The target was a bacterial YgiT-type zinc finger: MKCPICKHGNTHQGVASITLERGSSTMMFKNVPAEVCENCGEAYHDAKITRSLLEQANQAAQHGVELDVRRYATA

The starting binder was a nanobody (VHH): QVKLEESGGGSVQAGGSLRLSCAASGHTSSIYSMGWFRQVPGKEREGVARIRSGGGSTWYADSVRDRFTISQDNAKNTVYLQMNSLKLEDTAIYYCTLLSWDIDDGGILERVWGQGTQVTVSS

All structures and binding effects described here were computed, not measured.

The first variant carried methionine in place of Arg50 in CDR2 and alanine in place of Asp105 in CDR3 (numbered sequentially along each chain). It was predicted to bind more weakly than the starting nanobody, which served as the template. Arg50 had packed against target Cys40, Gly41 and Glu42 and formed a salt bridge with Glu42, whereas Asp105 had only grazed target Ala47. The variant could not be placed reliably. Loss of the salt bridge was a plausible cause, although the substitutions were not separated.

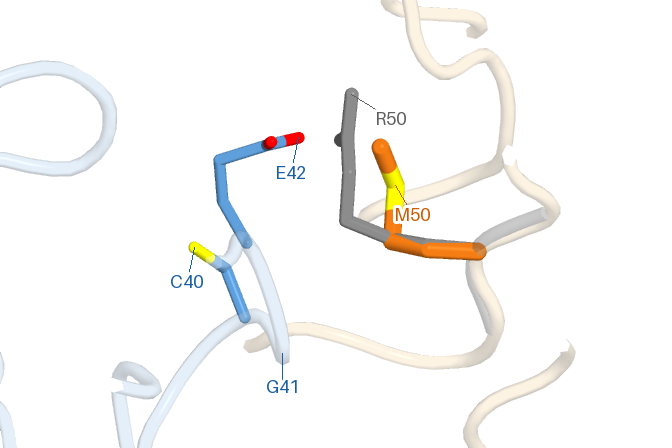
Methionine in place of Arg50, overlaid on the template pose near target Cys40, Gly41 and Glu42, with the old side chain gray, the new one orange and target residues blue. Here and below, any dashes link polar atoms that lie close in one sampled model; only those that persist from model to model count as bonds in the text.

Threonine in place of Ile31 in CDR1, with phenylalanine in place of Leu99 in CDR3, gave a poorer predicted binder. Ile31 had rested against target Leu20, and Leu99 against target Ile5 and Glu42. The new contacts were uncertain, but added polarity at 31 or added bulk at 99 could have disturbed this packing.

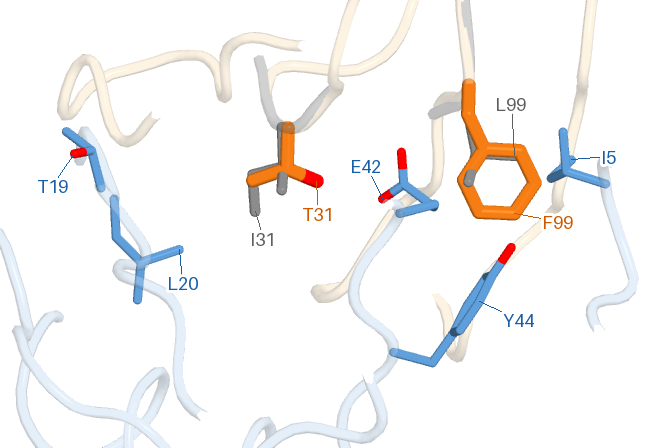
Threonine in place of Ile31 and phenylalanine in place of Leu99, overlaid on the template pose near target Ile5, Leu20 and Glu42.

Proline in place of Ile103 in CDR3 left predicted binding about the same and was not retained. Isoleucine had packed against target Leu20, Thr50 and Leu54, with a hydrogen bond from its backbone to Thr50. Proline met these residues and Arg51 only lightly. Its ring may have stiffened the loop enough to offset the looser fit.

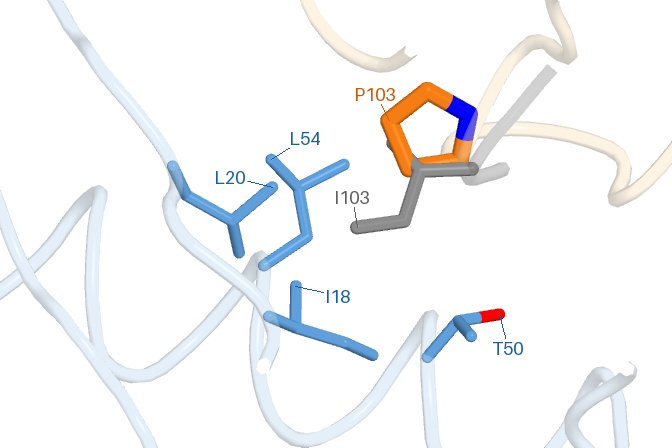
Proline in place of Ile103, with target Ile18, Leu20, Thr50 and Leu54.

A variant with threonine in place of Arg50, alanine in place of Ser53 in CDR2 and methionine in place of Leu99 scored below the template. It yielded no dependable binding geometry. Ser53 had made only marginal contact with target Thr19, so the likelier causes were loss of the charge facing target Glu42 or altered packing between binder position 99 and target Ile5.

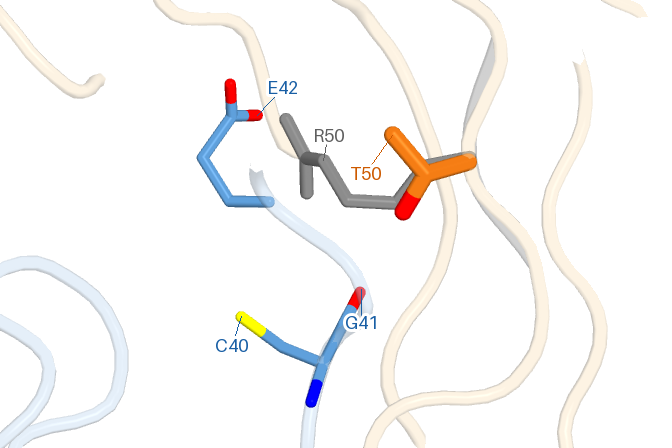
Threonine in place of Arg50, overlaid on the template pose near target Cys40, Gly41 and Glu42.

Valine in place of Trp59 in CDR2 was predicted to impair binding. The tryptophan had lain against target Asn39, Cys40 and Gly41. Although the variant's placement was uncertain, a small branched side chain probably could not cover this loop as the broad indole ring had.

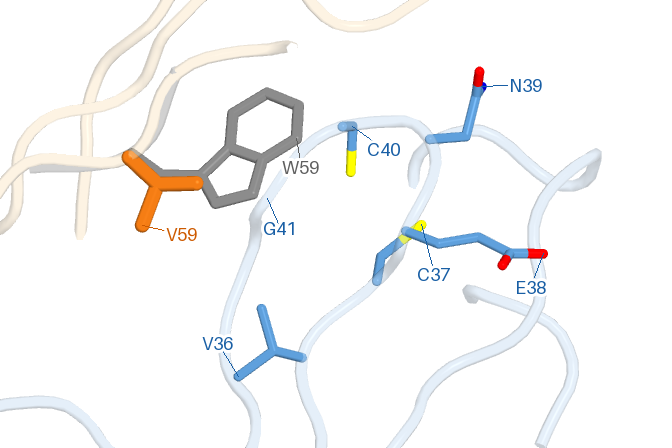
Valine in place of Trp59, overlaid on the template pose near target Asn39, Cys40 and Gly41.

With asparagine in place of Asp105, the nanobody scored about level with the template, which was kept. Both side chains merely brushed target Ala47, suggesting that the negative charge at this peripheral position contributed little.

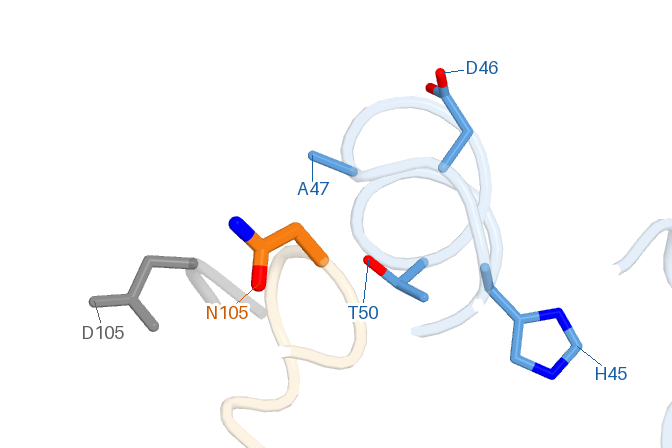
Asparagine in place of Asp105 near target Ala47 and Thr50, with the template overlaid on the variant pose.

Combining glutamine in place of Arg52 and lysine in place of Gly55, both in CDR2, with threonine in place of Ile108 in CDR3 produced a poorer predicted binder. Arg52 had hydrogen-bonded to target His45, Gly55 had just reached target Met28, and Ile108 had lacked a consistent partner. No reliable complex emerged. A disrupted hydrogen bond or crowding by lysine could have contributed, but no substitution could be singled out.

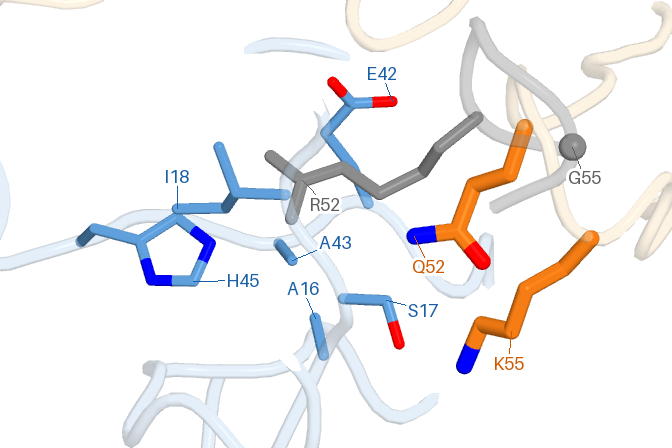
Glutamine in place of Arg52 and lysine in place of Gly55, with target Ala16, Ser17, Ala43 and His45.

The variant bearing methionine in place of Ser33 in CDR1, alanine in place of Leu99 and glutamate in place of Asp104 in CDR3 was predicted to bind worse. Its contacts were unresolved. Methionine lacked the hydroxyl through which Ser33 had bonded to target Glu42, and alanine offered less surface than leucine to target Ile5 and Glu42. Either loss may have mattered more than the change at Asp104, which had only skimmed target Arg51 and Leu54.

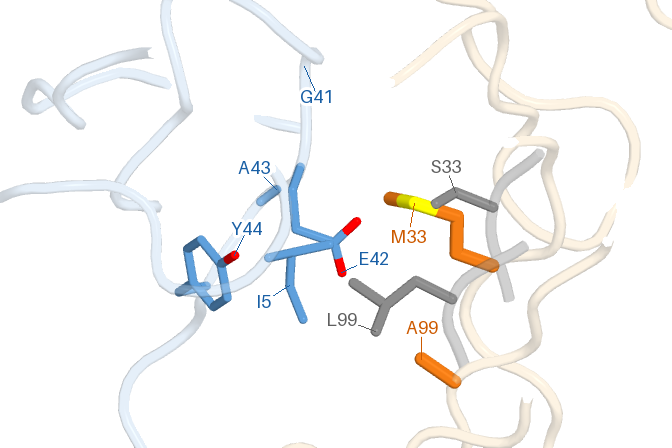
Methionine in place of Ser33 and alanine in place of Leu99, with target Ile5 and Glu42.

Threonine in place of Ser57 in CDR2 made no appreciable difference to predicted binding and was not adopted. It preserved serine's packing against target Ala16 and hydrogen bond to the backbone of target Ser17, consistent with the shared hydroxyl. Additional hydrogen bonding to the Ser17 side chain brought no evident benefit.

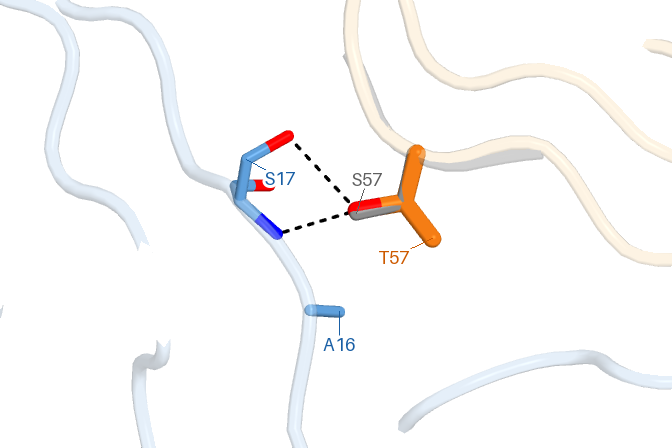
Threonine in place of Ser57, with target Ala16 and Ser17.

Leucine in place of Arg50, introduced alone, was predicted to impair binding. The model gave no trustworthy orientation for this variant. Leucine could supply hydrophobic surface but no salt bridge to target Glu42, suggesting that the site depended on arginine's charge and reach.

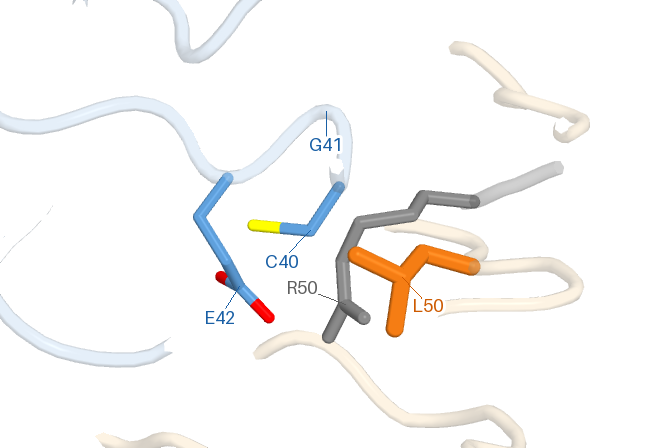
Leucine in place of Arg50, with target Cys40, Gly41 and Glu42.

Threonine in place of Ser33 together with phenylalanine in place of Arg50 scored below the template. Both original residues had made polar contacts with target Glu42, and the variant's binding mode was unclear. Threonine kept a hydroxyl whereas phenylalanine removed the charge, so position 50 was the more probable source of the decline.

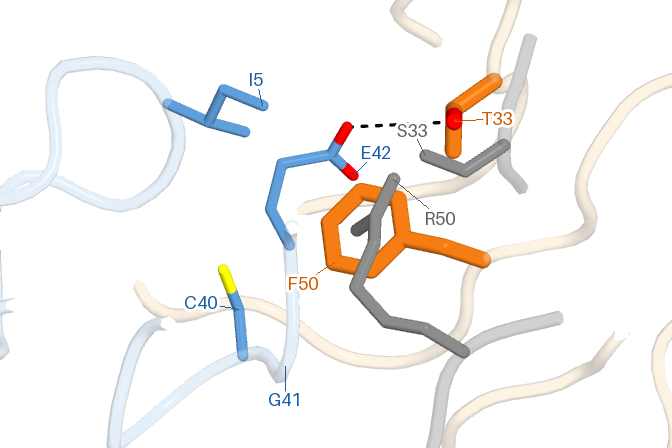
Threonine in place of Ser33 and phenylalanine in place of Arg50, with target Ile5, Cys40, Gly41 and Glu42.

With only threonine in place of Ile108, the nanobody was predicted to bind more weakly. The contacts did not explain this, since Ile108 had no persistent target contact and the variant could not be positioned with confidence. This substitution may therefore also have contributed to the earlier decline with Gln52 and Lys55.

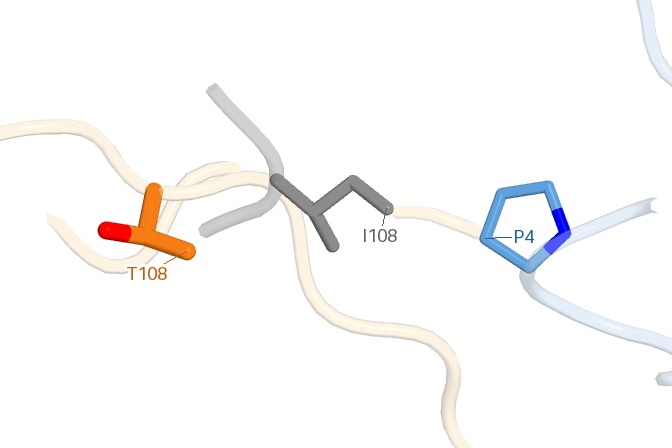
Threonine in place of Ile108, overlaid on the template pose near target Pro4.

Leucine in place of Trp101 and proline in place of Ile103, both in CDR3, gave a far better predicted binder, which became the template. Trp101 had packed against target Glu42, whereas Leu101 lay against target Tyr44. Pro103 kept isoleucine's packing with target Leu20 and Leu54 and its backbone hydrogen bond to Thr50, and added a backbone-to-backbone bond with target Arg51. Elsewhere, binder Ile31 moved from target Leu20 to Thr50, and the backbone bond to target Thr19 passed from binder Gly54 to Ser53. Because proline alone had been neutral, the gain appeared to require Leu101, either by itself or with proline. The smaller side chain may have let the loop settle against the target helix.

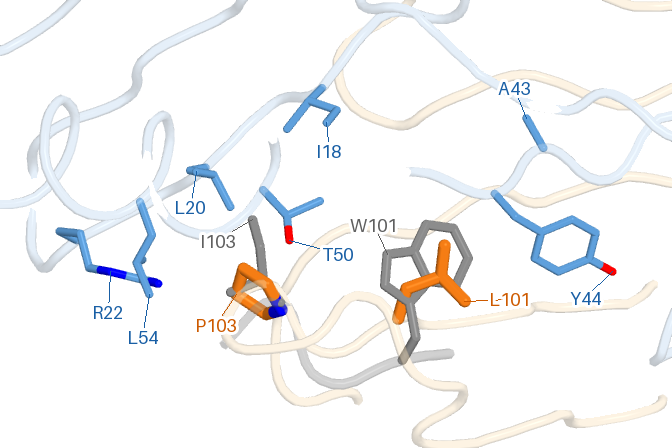
Leucine in place of Trp101 and proline in place of Ile103, with target Leu20, Tyr44, Thr50 and Leu54.

On this template, threonine in place of Ser57, asparagine in place of Asp105 and tyrosine in place of Arg111 in CDR3 were together predicted to impair binding. The nanobody shifted, and Thr57 lost serine's contacts with target Ala16 and Ser17. The Asn105 backbone bonded to target Thr50, which aspartate had only grazed, while Tyr111 kept arginine's packing against target Ile5. Binder Tyr32 gained packing against target Ile18, Glu42 and Ala43, but Ile31 left target Ile18 and Thr50, and Arg52 left target Ala16. These losses, largely along a target strand, may have outweighed the gains.

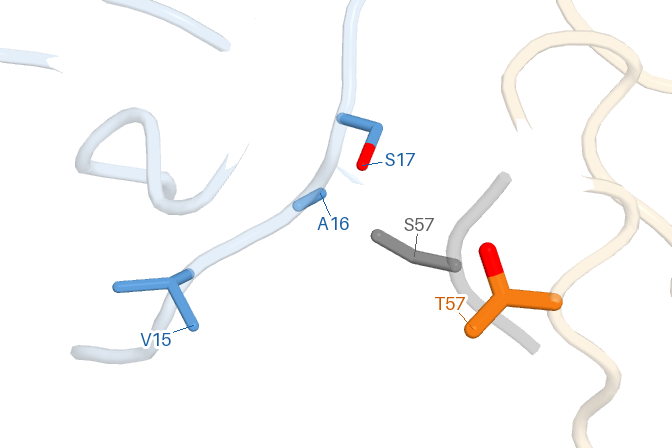
Threonine in place of Ser57, with target Val15, Ala16 and Ser17.

A related variant, with threonine in place of Ser57, asparagine in place of Gly107 in CDR3 and tyrosine in place of Arg111, was predicted to bind more tightly and became the template. Thr57 retained the packing against target Ala16 and hydrogen bonds with Ser17, Tyr111 still met target Ile5, and neither residue at 107 engaged the target consistently. The contacts thus left the gain unexplained. This variant differed from the preceding one only at 105 and 107, suggesting that this stretch of CDR3 influenced how the whole nanobody sat.

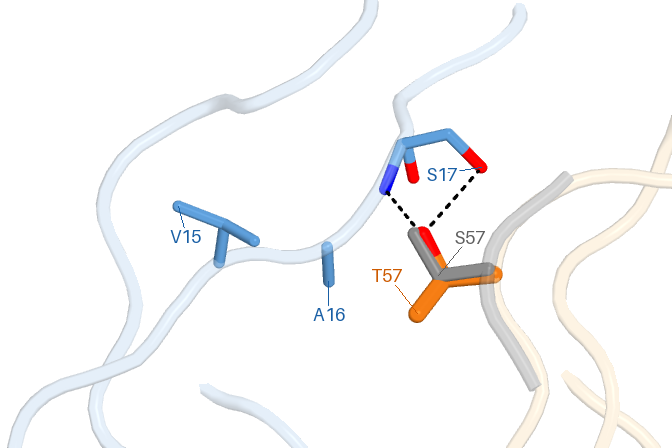
Threonine in place of Ser57, beside target Val15, Ala16 and Ser17.

Glycine in place of Ser53 scored above the template and was retained. Both residues hydrogen-bonded to target Thr19 through their backbone, so no new contact accounted for the improvement. Glycine's conformational freedom may have allowed CDR2 to hold that bond with less strain.

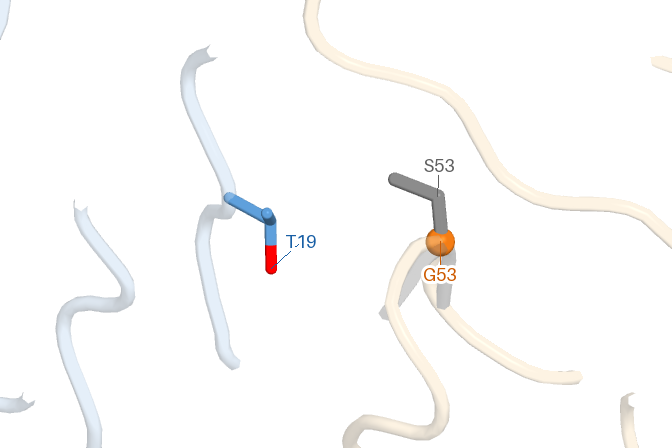
Glycine in place of Ser53, with target Thr19.

The best design combined Gly53, Thr57, Leu101, Pro103, Asn107 and Tyr111. It had a confidently modelled interface and was predicted to bind far more tightly than the starting nanobody.

Its sequence was: QVKLEESGGGSVQAGGSLRLSCAASGHTSSIYSMGWFRQVPGKEREGVARIRGGGGTTWYADSVRDRFTISQDNAKNTVYLQMNSLKLEDTAIYYCTLLSLDPDDGNILEYVWGQGTQVTVSS

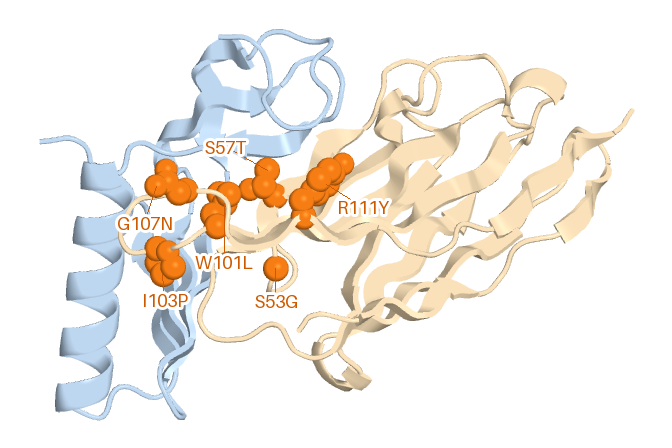
The final complex, with the target pale blue, the binder pale orange and side chains that differ from the start as orange spheres.

Overall, the predictions favored a binder that surrounded target Glu42 with a long positive side chain at 50, a small hydroxyl at 33 and an aliphatic residue at 99, although only position 50 was tested alone. They also favored a broad aromatic at 59 over the target Asn39 to Gly41 loop, with framework Phe37 against target Cys6 and Cys40. In CDR2, Arg52, a flexible Gly53 and a hydroxyl-bearing residue at 57 supplied hydrogen bonds along target Ser17 to Thr19. The largest predicted gain came with leucine at 101 paired with proline at 103, the latter seated against target Leu20 and the helix bearing Thr50, Arg51 and Leu54. Nonpolar packing completed the final interface, with Ile31 against target Ile18 and Thr50, Ile108 against target Pro4 and Ile5, and Tyr111 against target Ile5. The predictions argued against uncharged replacements for Arg50, a small side chain at 59, a polar one at 108, and combinations that drew CDR2 away from target Ala16 and Ser17.